Student: A phenylalanine with two glutamates close beside it stands out in this site on a helix-turn-helix protein from Thermodesulfobium. The design facing it is a 70-residue minibinder with two helices.

The target sequence: MTNEFGKFLKEARIQKGINQRRLALLSGIDPGYVNKLESGKMPPPSPKVLKNIASVLGIDELDLYLRAGYITDDLTKKFSEEPEFSMMFYALKVLSKEEQKSILDFVKFKLENWEKADKSKN

The starting binder: MSEEAEKIFNRIVKEGAKEFRRLGEELFEKVKSSKSDEDREFLIRKYAKKQSKVVADVIKAYYELKEASQ

Co-folded model of the target and the binder:
């Protein structure tokens, strides 16, 4: 199993500026467990634990679920039954993080241009 | 996952979709009335976090139901 989750967790912790012990304390888990997670010696924890970790690190919990492998084909199928979710959830499963960001930036760009066009007509 | 758990999850997904739509509509109205690009960027980011939480909560519920039905 690759250590993509553990590597991401470590990078986010370092960016927050805290050590493993501090993350463990604030998240309510054991420091040894944090070390094993970051080194890839344990599988990713439950979504409940990931939510706590995300809160401490100030990162998006959905991003952690994705990187932990919690967005499965079954979930994608269920979400796709609702129009509100279908395109965005499909994009989360198919697109890289950079591609996901590009879609968000494109939406921002369209909103800005819509406002400019509306004002020019007035 | 049991048939009963699946019915519960289907309802949770539908309620999540409703909240997801409501947040998008609220964002749109606030962006329309905003007077600065800085305020609009803040609103977009704020509501993206709210919508992300809706999806995350539905995913968490899926795993809770899956565990309970084993």
């Amino acid at each position: 199993m690759t250590n993509e989750f553990g590597k991401f967790l470590k990078e986010a912790r370092i960016q927050k500026g805290i050590n493993q012990r501090r993350l463990a304390l604030l998240s309510g888990i054991d420091p040894g467990y944090v070390n094993k997670l970051e080194s890839g010696k344990m599988p990713p924890p439950s979504p409940k634990v990931l939510k706590n970790i995300a809160s401490v690190l100030g990162i998006d919990e959905l991003d952690l679920y994705l990187r932990a492998g919690y967005i499965t084909d079954d979930l994608t199928k269920k979400f796709s039954e609702e129009p509100e979710f279908s395109m965005m959830f499909y994009a989360l499963k198919v697109l890289s993080k950079e591609e996901q960001k590009s879609i968000l930036d494109f939406v921002k760009f369209k909103l800005e241009n819509w406002e400019k066009a509306d004002k020019s007509k007035n | 996952m049991s048939e009963e758990a699946e019915k519960i999850f289907n309802r949770i997904v539908k309620e999540g979709a409703k909240e997801f739509r409501r947040l998008g509509e609220e964002l749109f109205e606030k962006v329309k009335s905003s007077k600065s690009d800085e305020d609009r960027e803040f609103l977009i980011r704020k509501y993206a976090k709210k919508q992300s939480k809706v999806v995350a909560d539905v995913i968490k519920a899926y795993y809770e139901l899956k565990e309970a039905s084993q």

Tutor: Every structure and binding effect we discuss is computed, and none is measured. Each variant is compared with the parent sequence, meaning the best design so far, and mutations are always in the binder.

Student: Does Val58 to Ile make the binder less effective?

Tutor: No, more effective, the prediction says. On helix 2, Val58 rests against target Phe79, and isoleucine reaches target Phe85 as well. Its extra carbon probably fills space beside these aromatic rings. Ile58 is carried forward.

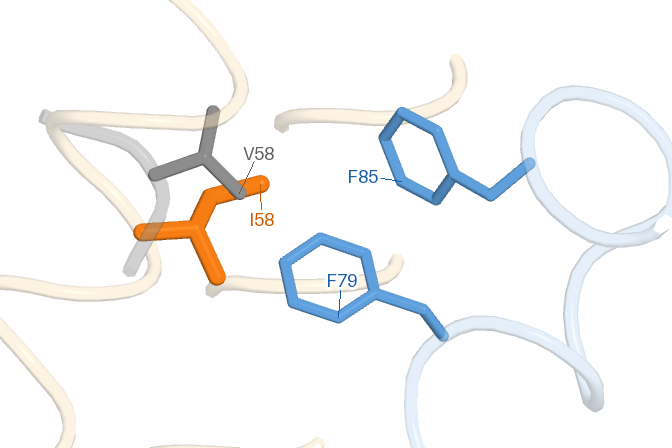
Val58 to Ile, with the old side chain in gray, the new one in orange, and target Phe79 and Phe85 in blue. Here and below, any dashes link polar atoms that lie close in one sampled model; the discussion ignores those that don't recur across predictions.

Student: What is your best estimate: does Ala17 to Lys strengthen, weaken or preserve binding?

Tutor: It weakens it greatly, by this estimate. Ala17, on helix 1, nestles against target Glu82, Glu84 and Phe85. Lysine might seem a good partner for the glutamates, but this variant cannot be placed reliably on the target. The long side chain may simply not fit, and Ala17 stays.

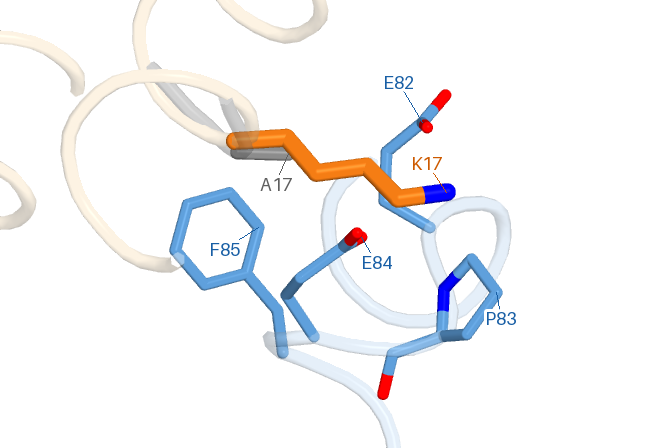
Ala17 to Lys, overlaid on the parent's pose, with target Glu82, Pro83, Glu84 and Phe85.

Student: Are Glu29 to Arg and Arg45 to Lys together tolerated without loss of affinity?

Tutor: Yes, and predicted affinity even improves. Position 29, on helix 1, has no lasting target contact either way. On helix 2, Arg45 grazes target Leu111, whereas Lys45 grazes Leu104. Elsewhere, binder Ile44 and Ala48 now meet target Leu111 and Val107, and binder Lys53 is no longer near the like charge of target Lys51. These shifts may explain the gain, but neither mutation can be credited alone. Both are kept.

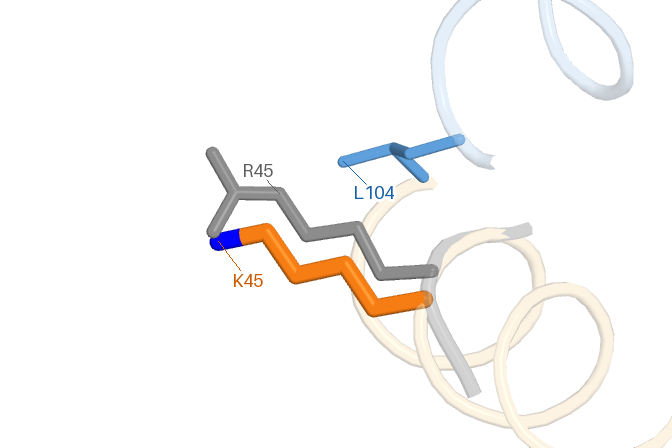
Arg45 to Lys near target Leu104, with the old binder overlaid on the new pose.

Student: Do Phe28 to Asp and Lys45 to Asp bring about stronger binding than the parent sequence has?

Tutor: No, modelled binding roughly matches it. Asp28, on helix 1, still lies against target Trp114, though near the like charge of Glu115. Asp45 brushes target Leu104 as lysine does, and binder Ser52 loses contact with target Leu62. The contacts do not explain why this costs so little. Neither mutation is kept.

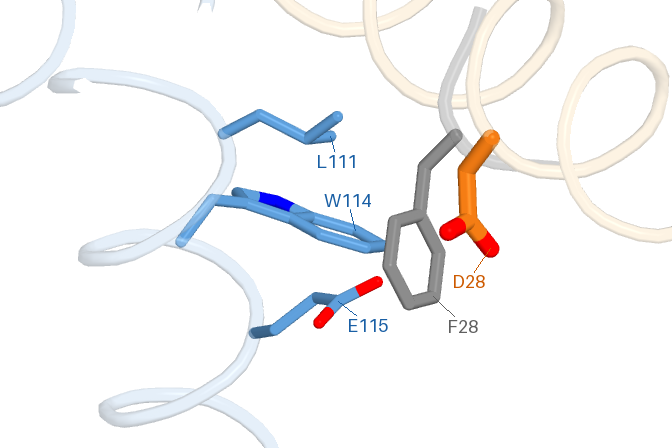
Phe28 to Asp, with target Leu111, Trp114 and Glu115.

Student: My colleague thinks the variant with Arg21 to Asn and Tyr62 to Leu binds more poorly. Is that true?

Tutor: The prediction agrees, and by a wide margin. In the parent sequence, Arg21 on helix 1 forms a salt bridge with target Glu84, and Tyr62 on helix 2 leans on target Leu75. The variant has no dependable bound structure. Losing the charge pair or the aromatic ring could each matter, so both mutations are dropped.

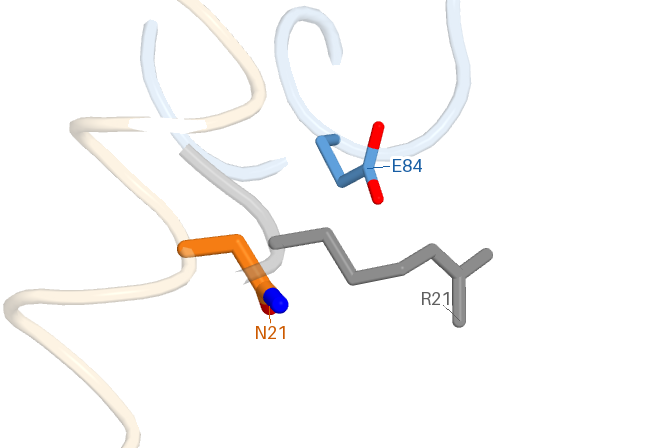
Arg21 to Asn beside target Glu84.

Student: Should I expect Lys14 to Asn with Glu41 to Tyr to boost binding?

Tutor: No, expect a steep decline. On helix 1, position 14 trades a salt bridge with target Glu82 for a hydrogen bond. On helix 2, Tyr41 settles against target Lys108, which glutamate only skims. Binder Arg40 gains a salt bridge to target Glu115, but binder Asp37 also nears that acid, and binder Ala48 and Val55 lose target Val107 and Phe79. The losses apparently outweigh the gains, though the blame cannot be divided. The parent sequence stands.

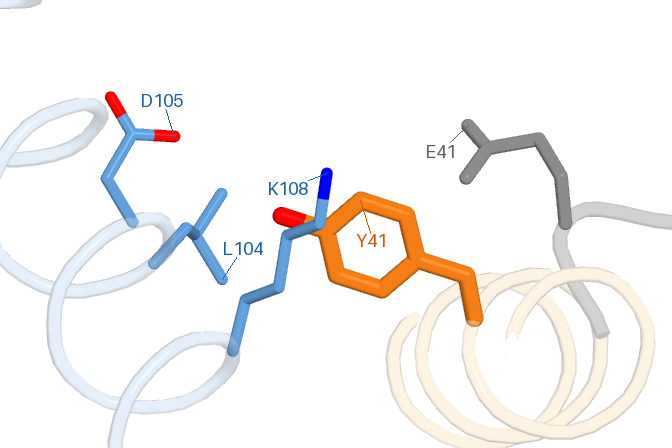
Glu41 to Tyr, with target Leu104, Asp105 and Lys108.

Student: Does Ala17 to Val render the binder less effective?

Tutor: Yes, far less effective in the model. Valine keeps target Glu82 and Phe85 but loses Glu84, while binder Val55 and Ala48 part from target Phe79 and Val107. Taken with lysine, this suggests that even modest bulk here pushes the binder out of position. Alanine remains.

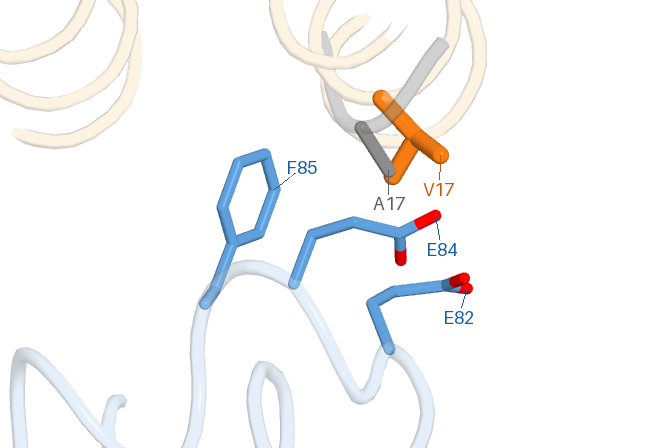
Ala17 to Val among target Glu82, Glu84 and Phe85.

Student: Would you estimate that Val55 to Leu strengthens, weakens or preserves binding?

Tutor: Preserves it, by this estimate. Val55, on helix 2, sits among target Leu62, Phe79, Phe85 and Met88, and leucine adds Phe89. However, binder Val13, Ile44 and Ala48 lose target Phe85, Leu111 and Val107, respectively. The local gain may be cancelled by those losses, and Val55 stays.

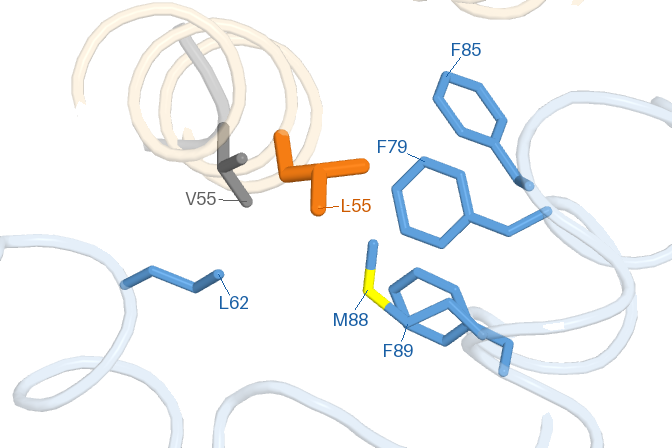
Val55 to Leu, with target Leu62, Phe79, Phe85, Met88 and Phe89.

Student: Is Ala17 to Gly tolerated without loss of affinity?

Tutor: No, computed affinity falls. Glycine only grazes target Glu84 and Phe85, where alanine sits snugly. Binder Val13 picks up target Glu82, but binder Ile44, Ala48 and Ser52 lose packing. Alanine's methyl group seems to fill a small space, and glycine is also less favorable in a helix. The mutation is dropped.

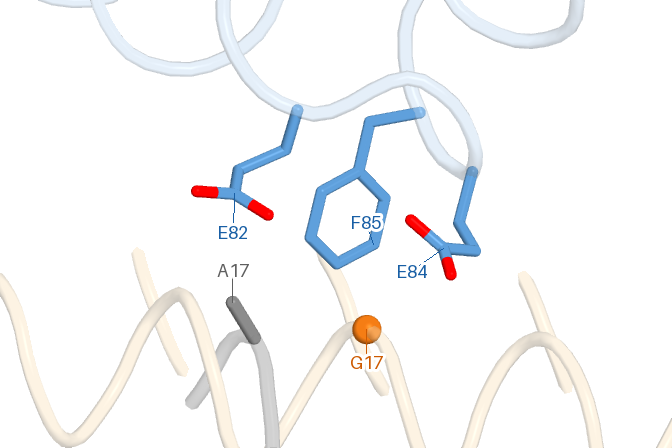
Ala17 to Gly, with target Glu82, Glu84 and Phe85.

Student: Does Phe9 to His give stronger binding than the parent sequence?

Tutor: No, predicted binding weakens. Phe9, on helix 1, lies against target Leu75 and Lys78. Histidine replaces that packing with a hydrogen bond to Lys78, and binder Ala48 loses target Val107. The polar bond is probably a poor exchange for nonpolar cover, so Phe9 stays.

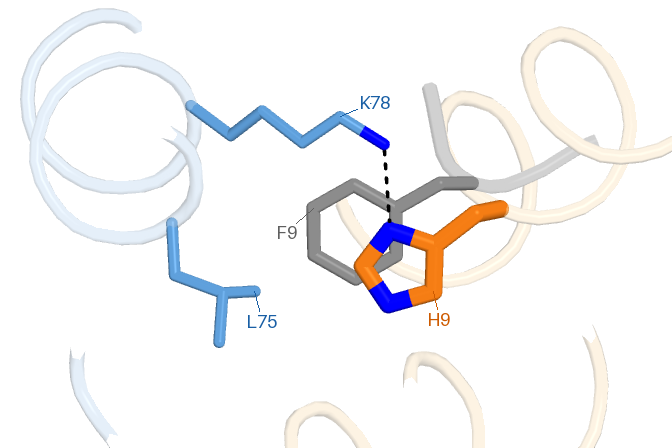
Phe9 to His beside target Leu75 and Lys78.

Student: My colleague suspects that the Ile58 to Asp variant binds more poorly. What is your opinion?

Tutor: Much more poorly, according to the prediction. Aspartate keeps target Phe79 but loses Phe85. Binder Val13 gains target Phe79, while binder Ala48 loses target Val107. Burying a charge beside aromatic rings is likely costly, which fits the order of isoleucine, then valine, then aspartate. Ile58 remains.

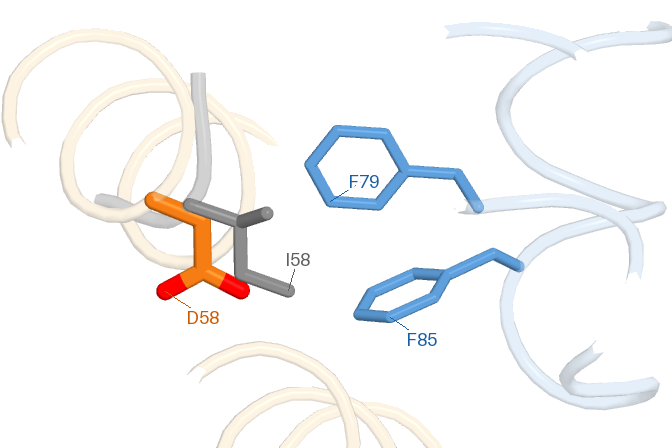
Ile58 to Asp, with target Phe79 and Phe85.

Student: Should I expect a boost from Ala56 to Ile?

Tutor: No, expect a large decline. Ala56, on helix 2, fits against target Glu61, Leu62 and Tyr65, and isoleucine loses Tyr65. Binder Lys60 gains a salt bridge to target Glu61 but nears the like charge of Lys51, and binder Tyr62 gains a hydrogen bond to target Asp74. Binder Ile44 and Ala48 lose packing. Such scattered changes suggest that the bulk shifts the helix. Alanine stays.

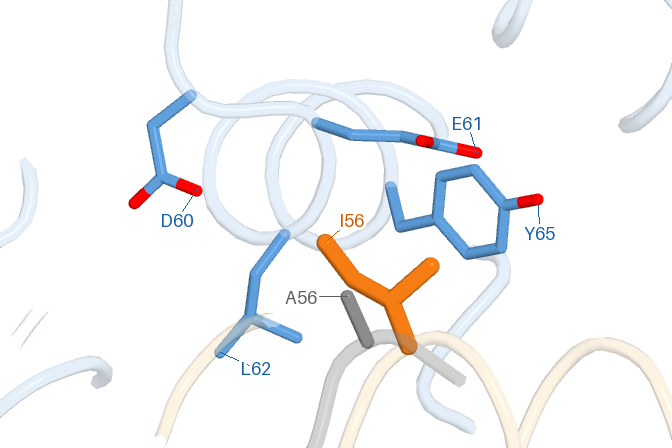
Ala56 to Ile, with target Asp60, Glu61, Leu62 and Tyr65.

Student: Does Lys60 to Leu make the binder less effective?

Tutor: No, it is predicted to be more effective. Lys60, on helix 2, lies against target Lys51, another positive residue. Leucine instead contacts target Pro47 and Lys48, where the proline ring and the lysine's carbon chain plausibly suit it. Binder Lys53 also gains a salt bridge with target Glu61, although it comes near target Lys51. Leu60 joins the parent sequence.

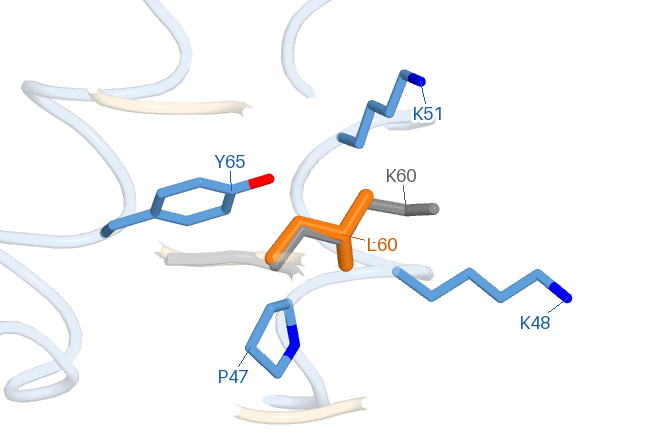
Lys60 to Leu, with target Pro47, Lys48, Lys51 and Tyr65.

Student: With Leu60 in place, does Ala56 to Ile strengthen, weaken or preserve binding?

Tutor: Weakens it greatly, by this estimate. This time isoleucine keeps target Glu61, Leu62 and Tyr65 and adds Lys51, which also forms a salt bridge with binder Asp57. But binder Phe28, Ile44 and Lys45 lose target Trp114, Lys108 and Leu104. Losing Tyr65 therefore cannot explain both results; more likely, bulk here unseats distant packing. Ala56 stays.

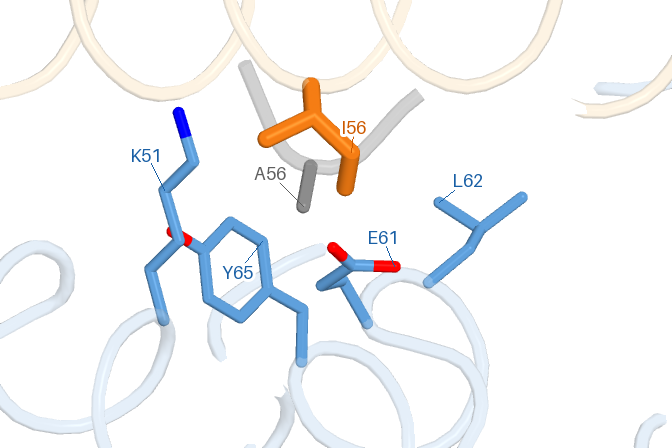
Ala56 to Ile, with target Lys51, Glu61, Leu62 and Tyr65.

Student: Is Lys46 to Ile tolerated without loss of affinity?

Tutor: Yes, with predicted affinity about unchanged. Neither side chain at this helix 2 position makes lasting contact with the target, which probably explains the indifference. The parent sequence keeps Lys46.

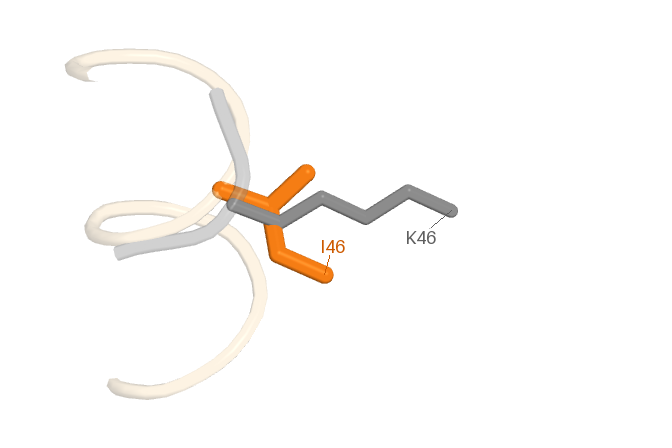
Lys46 to Ile, with no target residue close enough to be drawn.

Student: Does Glu41 to Leu bring about stronger binding?

Tutor: No, modelled binding weakens. Glu41 just brushes target Leu104, and leucine finds no steady partner. Nearby, binder Ile44 loses target Lys108 and Leu111, and binder Lys45 loses target Leu104. The effect looks indirect, and its cause is unclear. Glu41 is retained.

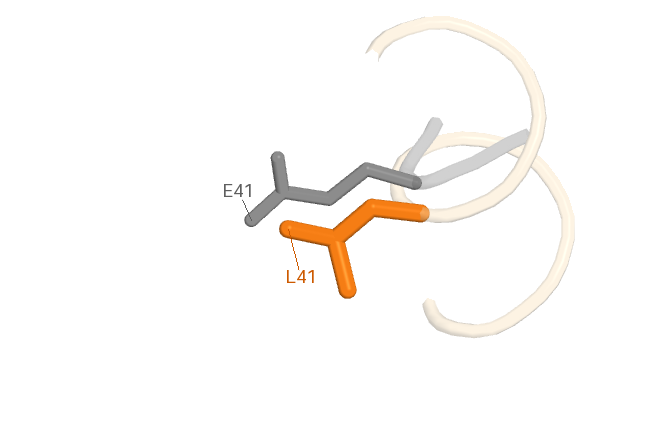
Glu41 to Leu, with the old binder overlaid on the new pose and no target residue near enough to draw.

Student: Is it true, as my colleague thinks, that the variant with Lys14 to Arg and Arg21 to Val binds more poorly?

Tutor: Yes, far more poorly in the prediction. Arg14 lies against target Glu82, which Lys14 only grazes in this parent sequence. Val21 still touches target Glu84, but offers it no positive charge. Binder Ile44 and Lys45 again lose packing. Both variants that replace Arg21 fare badly, which hints that it matters, but each carries a second mutation. Neither change is kept.

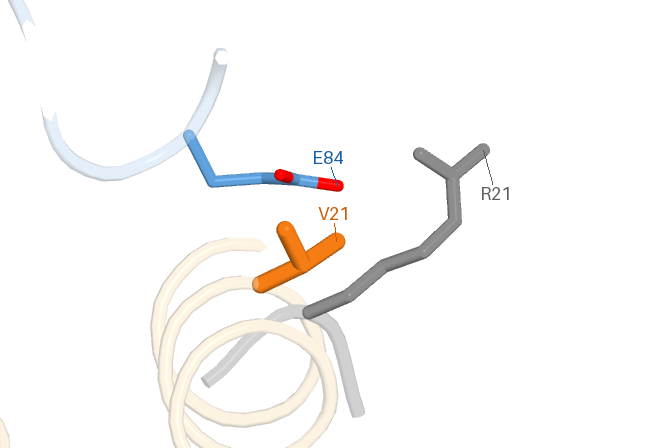
Arg21 to Val beside target Glu84.

Student: Which design comes out best overall?

Tutor: The one carrying Val58 to Ile, Glu29 to Arg, Arg45 to Lys and Lys60 to Leu. It is predicted to bind far better than the starting design, and its interface is modelled with confidence.

Its sequence: MSEEAEKIFNRIVKEGAKEFRRLGEELFRKVKSSKSDEDREFLIKKYAKKQSKVVADIILAYYELKEASQ

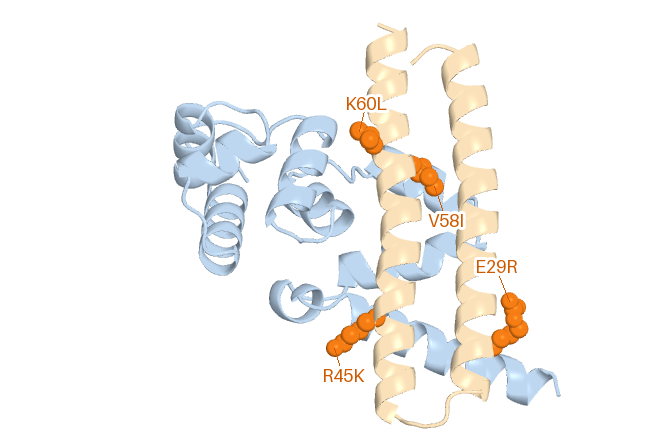
The whole final complex, with the target in pale blue, the binder in pale orange and the side chains that differ from the start as orange spheres.

Student: So what does this target want from a binder?

Tutor: The predictions favor a nonpolar face on helix 2. Binder Val55, Ile58 and Ile59 cover the patch around target Phe79 and Phe85, with leucine an equal alternative at 55. Binder Leu60 and Tyr63 meet target Pro47, and that tyrosine hydrogen-bonds to the backbone of target Tyr70. Binder Ile44 lies along the target helix from Leu104 to Leu111. Positions 44, 59 and 63 are never mutated, so their roles rest on contacts alone.

On helix 1, the predictions favor phenylalanine over histidine at 9, against target Leu75 and Lys78. Less certainly, they favor keeping binder Lys14 and Arg21 near target Glu82 and Glu84.

Binder positions 17 and 56 do best with alanine: the larger residues tried are predicted to cost heavily, and glycine at 17 also loses. Avoid bulk at those two sites and an acid at 58, and be wary of replacing binder Glu41, even though it hardly touches the target.